# Reshaping a nanobody against a bacterial response regulator

An aspartate in a loop of the target, a response regulator from Alphaproteobacteria, stood out at the binding site: three residues of the starting nanobody's CDR2 converged on it. All structures and outcomes described here are computed predictions, and none has been checked in the laboratory.

Target sequence: MARELEIAVIDDDESFRVALVESLQSLGYQAVGFSSAEEYIESPQSRLFDCLVSDIHMPGVTGWDLITHMAGEGEGVPIILITGRSDRSFEAKANAAGAVSLLRKPFEINELVRHIETAVQE

Starting nanobody: EVQLVESGGGLVQPGGSLTLSCAASGSSVSDLTMAWYRQAPGKKRELVAGINRSGRYYYMDSVKGRFTISRDNAKNSVYLQMNSLRAEDTAVYYCTAELPGPGRTRPKVYWGQGTLVTVSS

Modelled complex:
Amino acid sequence: MARELEIAVIDDDESFRVALVESLQSLGYQAVGFSSAEEYIESPQSRLFDCLVSDIHMPGVTGWDLITHMAGEGEGVPIILITGRSDRSFEAKANAAGAVSLLRKPFEINELVRHIETAVQE
Amino acid sequence: EVQLVESGGGLVQPGGSLTLSCAASGSSVSDLTMAWYRQAPGKKRELVAGINRSGRYYYMDSVKGRFTISRDNAKNSVYLQMNSLRAEDTAVYYCTAELPGPGRTRPKVYWGQGTLVTVSS
């Protein structure tokens, strides 16, 4: 059964963002791309997504800042962080900040899907 | 083009109840993420409650347990049941809808004209 989960993809790299959104859409997700965390935060739907997939390293508001912004008011949206850097401390930092998981680029789409499905069941 | 018409606003005493309705046209409510915003005079507009296309609900902390959003596909409408109303709930309430765009385009967001809720003795 294809679930119509609403997934926000937040990444300033247009090529990666578009490819990821299209891959998720081909698998039956309702994926929406945002070019910045600011654009996402200003969306009227920002708290209505089932899951966020956000790059850490973005100009302005980072993925770390986004987690802080989303904390607090209302029901939380699970956040999966993604990064192109290999730093062992990032997994511990992501968990401490409240992200549900961290994925390193490049990753297989099925790996992301498993993280999404786990995150929305919690 | 999606159009949204709110109704059900009015004057109610503290502790009372109201049901707001939002009738949609131009698209099925099952294809839309639907939400209610409110704006009191001199204050910023705030997201009150929402329901996305997958059935996920959102409620702001101050309304949890008092307000319930629901969707009726047969009537193509969304409702906000407001119980245990307080003076601070006084505001103009707006229905919103978001229609997803094709892959590279941003979703379109539609707003109704608003319905006034006044909670006063």

Numbering runs sequentially along each chain rather than by an antibody scheme. The aspartate, target D50, met binder N52, S54 and R56, while binder R53 engaged target E6 and Q30. The nanobody's framework rested against target P44 and R47, and its CDR3 reached target V18, V32, E39, P44 and Q45. Each step began from the working design, the best one found up to that point.

## Step 1: S54->H

Binder S54, in CDR2, lay against target L5 and hydrogen-bonded to D50. Replacing it with histidine was predicted to be damaging, so the starting design stayed. No reliable binding pose emerged. A bulky ring probably could not reproduce the short hydroxyl's bond in the same space.

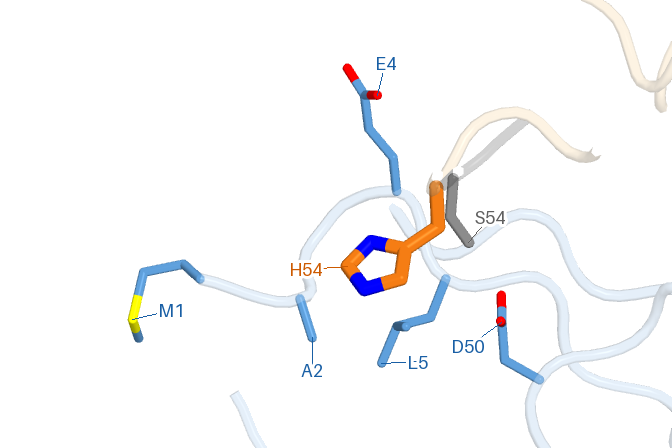
S54->H near target M1, A2, E4, L5 and D50, with the old side chain gray, the new one orange and target residues blue. Dashes in these pictures mark polar contacts in a single prediction; a bond that most other predictions lack is treated as absent in the text.

## Step 2: G50->R + R56->A + Y59->F

All three mutations fell in CDR2. Binder G50 grazed target L48, and Y59 grazed target G74 and E75. Binder R56 lay against target D50 and hydrogen-bonded to the backbone of F49 and G76.

The combination was predicted to be severely damaging, and the nanobody could not be placed with confidence. Crowding at position 50 and the loss of arginine's hydrogen bonds were both plausible causes.

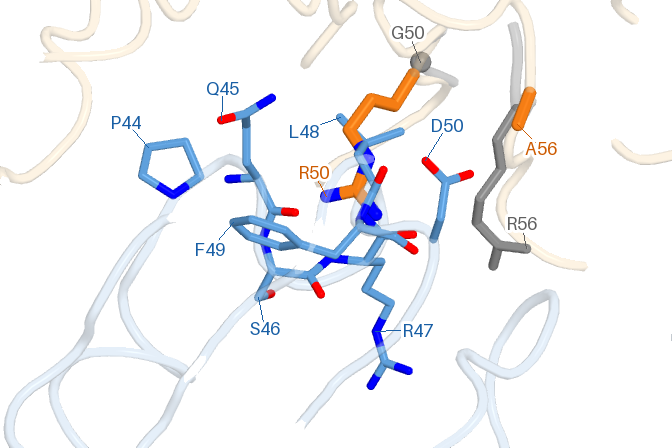
R56->A and G50->R, with the variant laid onto the earlier design's pose, beside target P44 through D50.

## Step 3: Y57->L + P100->L + R106->K

Binder Y57, in CDR2, only brushed target E75. In CDR3, P100 brushed target Q30, and R106 formed a salt bridge with target E39. This set was predicted to be advantageous and became the working design.

Binder L100 now packed against target Q30 and V32, while L57 and K106 had no stable contacts. Binder T105 gained a backbone-to-backbone hydrogen bond with target G33, and R104 left target V18. Better hydrophobic packing and backbone pairing along this target strand may explain the gain, though no single mutation can be credited.

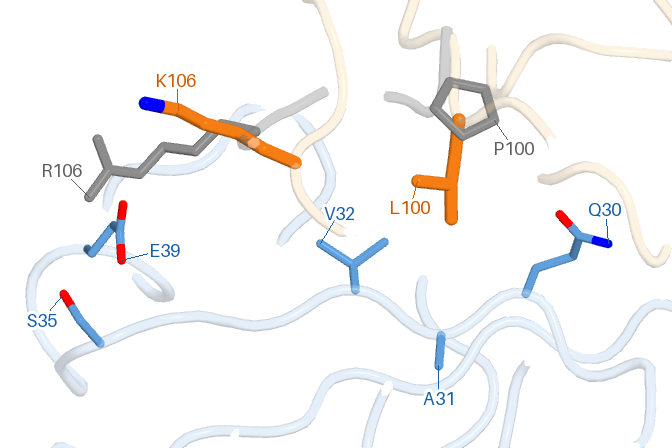
R106->K and P100->L with target Q30, A31, V32, S35 and E39.

## Step 4: G101->P + P107->A

In CDR3, G101 had no consistent partner, and P107 rested on target V32. The pair was predicted to be advantageous, and both mutations were carried forward.

Binder P101 still lacked a steady contact, and A107 retained the packing on target V32. Binder K106 settled against target G33, although it also approached the like-charged target R17. Relocating a proline may have favored a loop shape better suited to the strand.

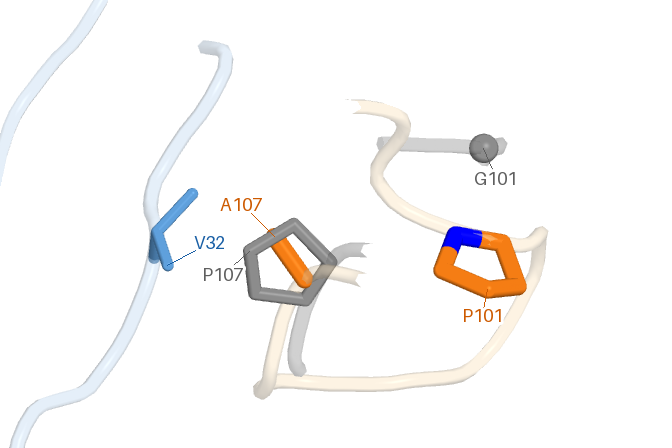
P107->A and G101->P with target V32.

## Step 5: L57->I + R104->E + V109->E

Binder L57 lay at the edge of contact with target E75. In CDR3, the backbone of R104 hydrogen-bonded to target Q25, and V109 touched target P44. Predicted to be damaging, these mutations were dropped.

All three positions kept their contacts. Binder E98 gained a hydrogen bond to target S43 and moved away from E6, while binder A107 lost target V32. These shifts gave no clear explanation, but two added glutamates may have suited this acidic target poorly.

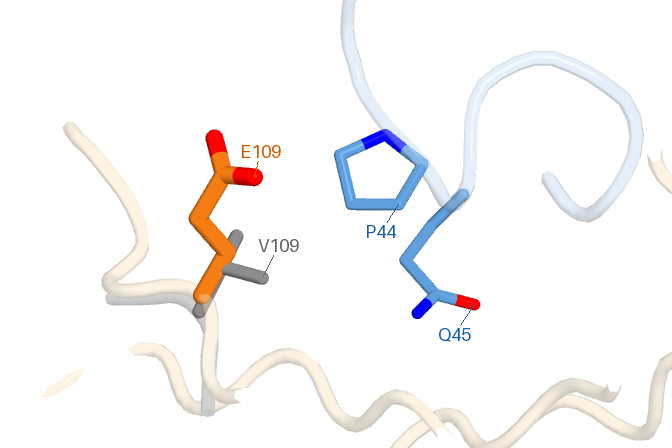
V109->E beside target P44 and Q45.

## Step 6: R56->E

In the working design, binder R56 lay against target D50 and hydrogen-bonded to the backbone of R47 and G76. Reversing its charge was predicted to be highly damaging.

The glutamate found a salt bridge with target R3 but sat close to the acidic D50 and E75. Charge repulsion and the lost backbone bonds probably outweighed both that bridge and another gained between binder R53 and target E6.

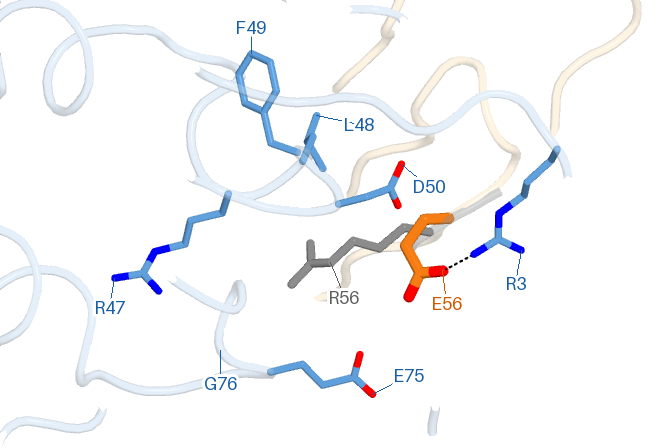
R56->E among target R3, R47, D50, E75 and G76.

## Step 7: R53->G + R56->Y

Binder R53, in CDR2, formed a salt bridge with target E4, hydrogen-bonded to Q30, packed on E6 and Q30, and bonded to E6 through its own backbone. Binder R56 held the target backbone at R47 and G76. Exchanging both arginines was predicted to be damaging.

Glycine kept only the backbone bond, tyrosine merely leaned on target L48, and binder T33 lost its hydrogen bond to target E6. The new packing apparently could not replace the lost polar contacts.

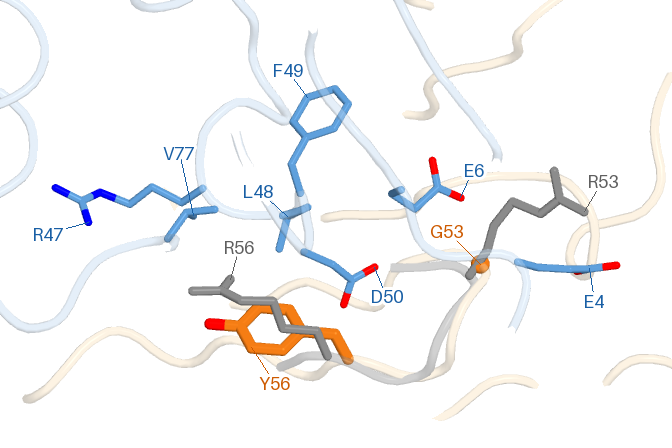
R56->Y and R53->G with target E4, E6, R47, L48 and D50.

## Step 8: R56->E + R104->G

Binder R56 sat beside target D50, while R104 bonded to target Q25 through its backbone. The prediction for this pair was strongly damaging.

Binder G104 preserved the backbone bond, but E56 again put a negative charge next to target D50. Since R56->E alone had been similarly harmful, it was probably enough to account for the result.

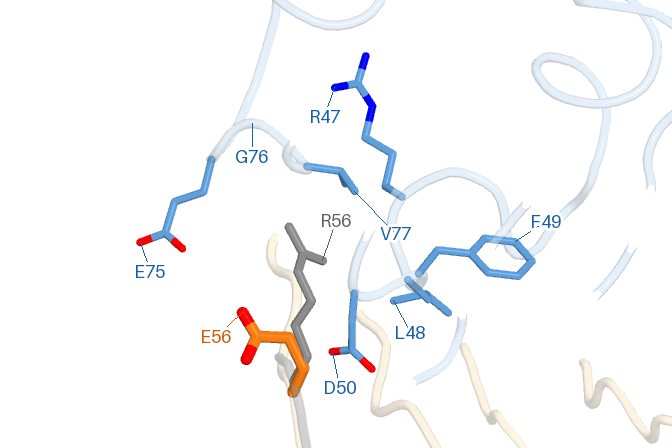
R56->E with target R47 through D50 and E75 through V77.

## Step 9: K106->R

Binder K106, in CDR3, packed on target G33 and formed a salt bridge with E39, close to the positive R17. Restoring arginine was predicted to be tolerated, with essentially no change, and the working design kept lysine.

Arginine retained the bridge and the proximity to target R17, without the G33 packing. Either positive side chain seemed able to serve here.

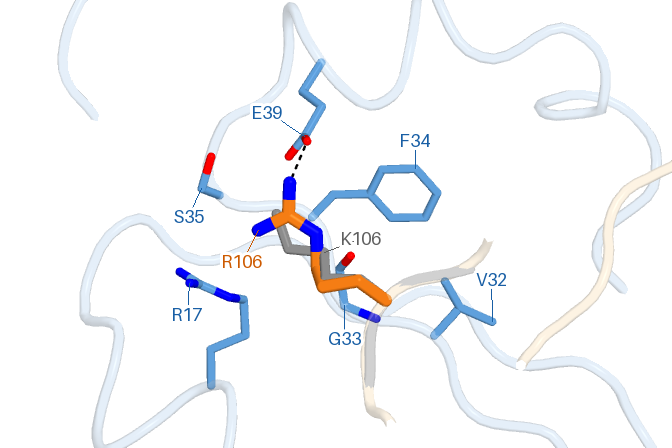
K106->R near target R17, G33 and E39.

## Step 10: G50->W + S54->Y + R104->K

Binder G50 skimmed target L48, S54 contacted target L5 and D50, and the R104 backbone bonded to target Q25. Together the mutations were predicted to be very damaging.

No trustworthy pose remained to inspect. Two large aromatic rings replacing small CDR2 residues seemed a likelier cause than the conservative exchange in CDR3.

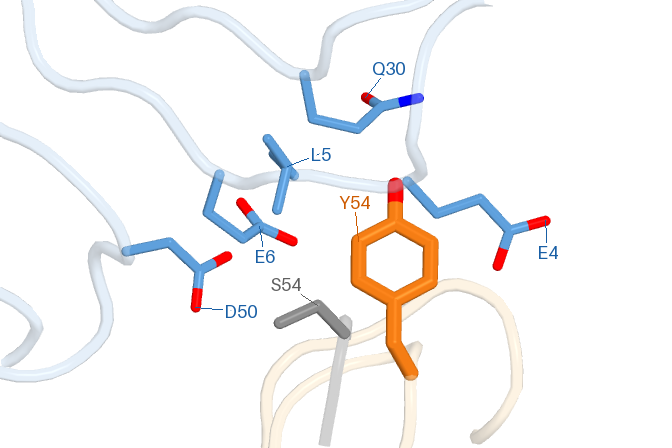
S54->Y with target E4, L5, E6, Q30 and D50.

## Step 11: V109->F

Binder V109, late in CDR3, rested on target P44. Phenylalanine was predicted to be tolerated but neutral, so valine stayed.

The ring spread across target S43, P44 and Q45, and the backbone of binder T33 gained a hydrogen bond to target Q45. The position evidently had room, yet broader contact did not translate into a better design.

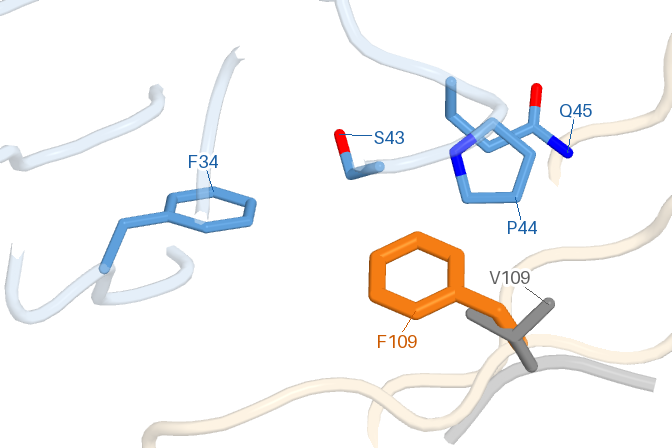
V109->F with target F34, S43, P44 and Q45.

## Step 12: T96->R

At the base of CDR3, binder T96 hydrogen-bonded to target Q45. An arginine here was predicted to be severely damaging and left the pose uncertain. Its long, charged side chain probably did not fit where threonine had already been within reach of the target.

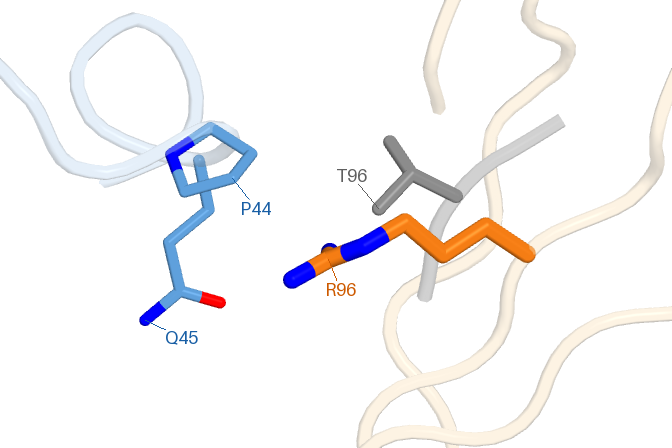
T96->R beside target P44 and Q45.

## Step 13: R53->N + A97->V + R104->P

Binder R53 engaged target E4, E6 and Q30. In CDR3, A97 grazed target Q45, and the R104 backbone bonded to target Q25. The trio was predicted to be highly damaging.

Binder N53 scarcely reached arginine's former partners, V97 had no stable contact, and P104 lay on target V18. Binder G103 took over the bond to target Q25, but binder T33, N52 and T105 each lost some packing. Both the weakened network at position 53 and a reshaped CDR3 may have contributed.

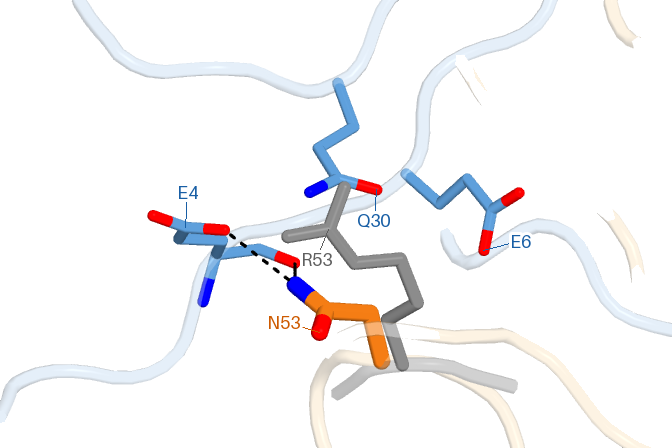
R53->N with target E4, E6 and Q30.

## Step 14: G50->F

Binder G50, at the start of CDR2, made only glancing contact with target L48. On its own, phenylalanine was predicted to be very damaging, and no dependable pose was found. A glycine with little contact need not mark a cavity to fill: its lack of a side chain may be what lets the target approach.

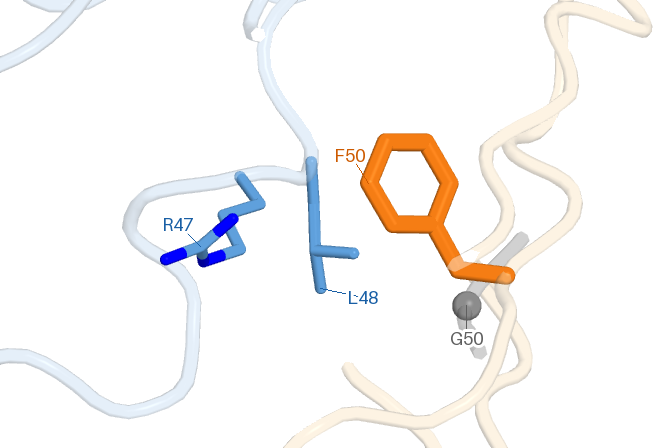
G50->F beside target R47 and L48.

## Step 15: R53->S + L100->H

Binder R53 bridged to target E4 and packed on E6 and Q30, while binder L100 covered target V32. This pair was predicted to be damaging.

Serine hydrogen-bonded to target E6 and Q30 but lacked the salt bridge and packing. Histidine touched target V32 and F49, and binder K106 slipped off target G33. Hydrogen bonds alone may not have replaced arginine's charge and reach, although the histidine could share the blame.

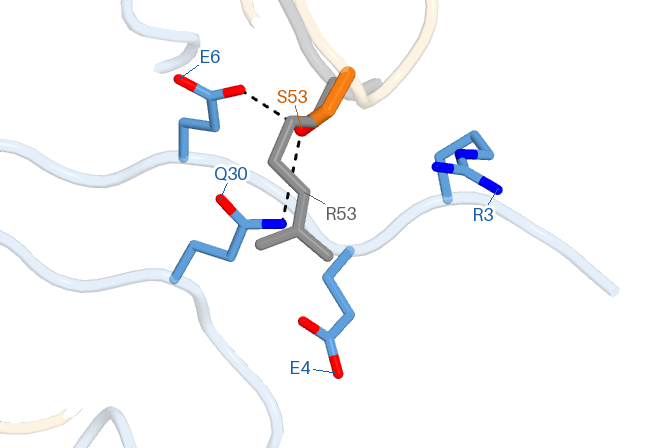
R53->S with target R3, E4, E6 and Q30.

## Step 16: R53->S + S54->D + L100->R

Binder R53 and S54 faced the acidic target residues E4, E6 and D50, and binder L100 lay on target V32. The outcome was predicted to be strongly damaging, with no convincing pose.

Making CDR2 more negative probably caused repulsion, and a charged side chain may also have been a poor partner for the target's valine.

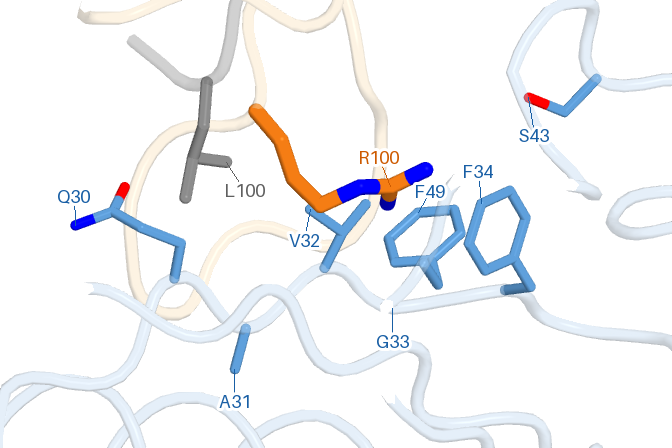
L100->R, with the variant laid onto the earlier design's pose, near target Q30 through F34, S43 and F49.

## Step 17: E98->F

Binder E98, in CDR3, touched target Q45 and sat near the like-charged E6. Phenylalanine was predicted to be advantageous and joined the working design.

Its ring packed against target P44, Q45 and L48. Binder L100 added contact with target Q30, and K106 bonded to the target G33 backbone, while binder T33, N52 and T96 gave up some contact. Relieving repulsion while covering a largely nonpolar patch probably outweighed those losses.

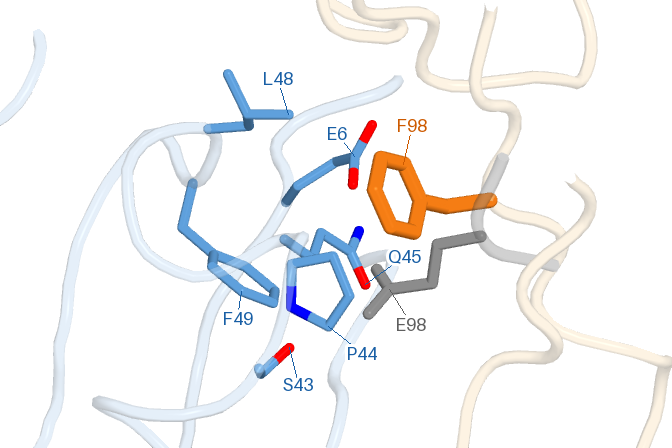
E98->F among target E6, P44, Q45 and L48.

## Step 18: G50->W

Binder G50 still lightly touched target L48. Tryptophan was predicted to be severely damaging and was not kept. As with every large residue tried here, the complex could not be modelled confidently, again suggesting too little room.

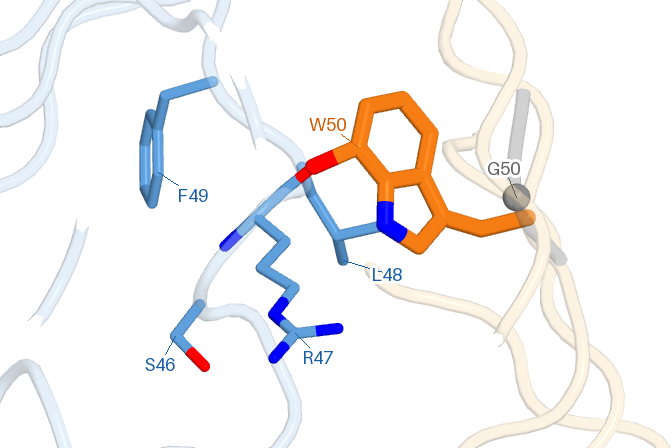
G50->W beside target S46 through F49.

## The final design

The best design was the one from step 17, carrying Y57->L + E98->F + P100->L + G101->P + R106->K + P107->A. It was predicted to be far better than the start, and its interface was modelled with confidence.

Final nanobody: EVQLVESGGGLVQPGGSLTLSCAASGSSVSDLTMAWYRQAPGKKRELVAGINRSGRLYYMDSVKGRFTISRDNAKNSVYLQMNSLRAEDTAVYYCTAFLLPPGRTKAKVYWGQGTLVTVSS

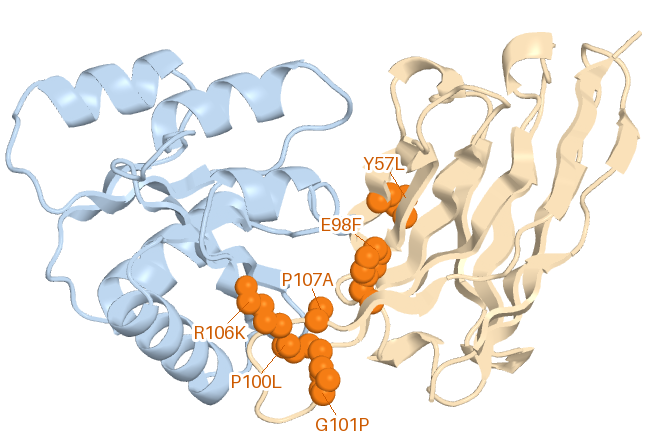
The final complex, with the target pale blue, the binder pale orange and side chains that differ from the start as orange spheres.

## What this target wants from a binder

The predictions favored a positively charged, closely fitting CDR2. Binder R53 served target E4, E6 and Q30, while binder R56 bonded to the target backbone beside D50. The small polar side chains of binder N52 and S54 hydrogen-bonded to that aspartate. The case for R53 was less direct than for S54 and R56, because it was never changed alone.

In CDR3, the predictions favored an aromatic residue at 98 against target P44, Q45 and L48, and accepted lysine or arginine at 106 opposite target E39. Leucine at 100, backbone pairing with target G33 and the relocated proline belonged to favorable combinations. Position 109 accepted valine or phenylalanine.

The predictions argued against bulk at binder positions 50 and 54, arginine at 96, and negative charge facing the target's acidic residues, above all at binder position 56.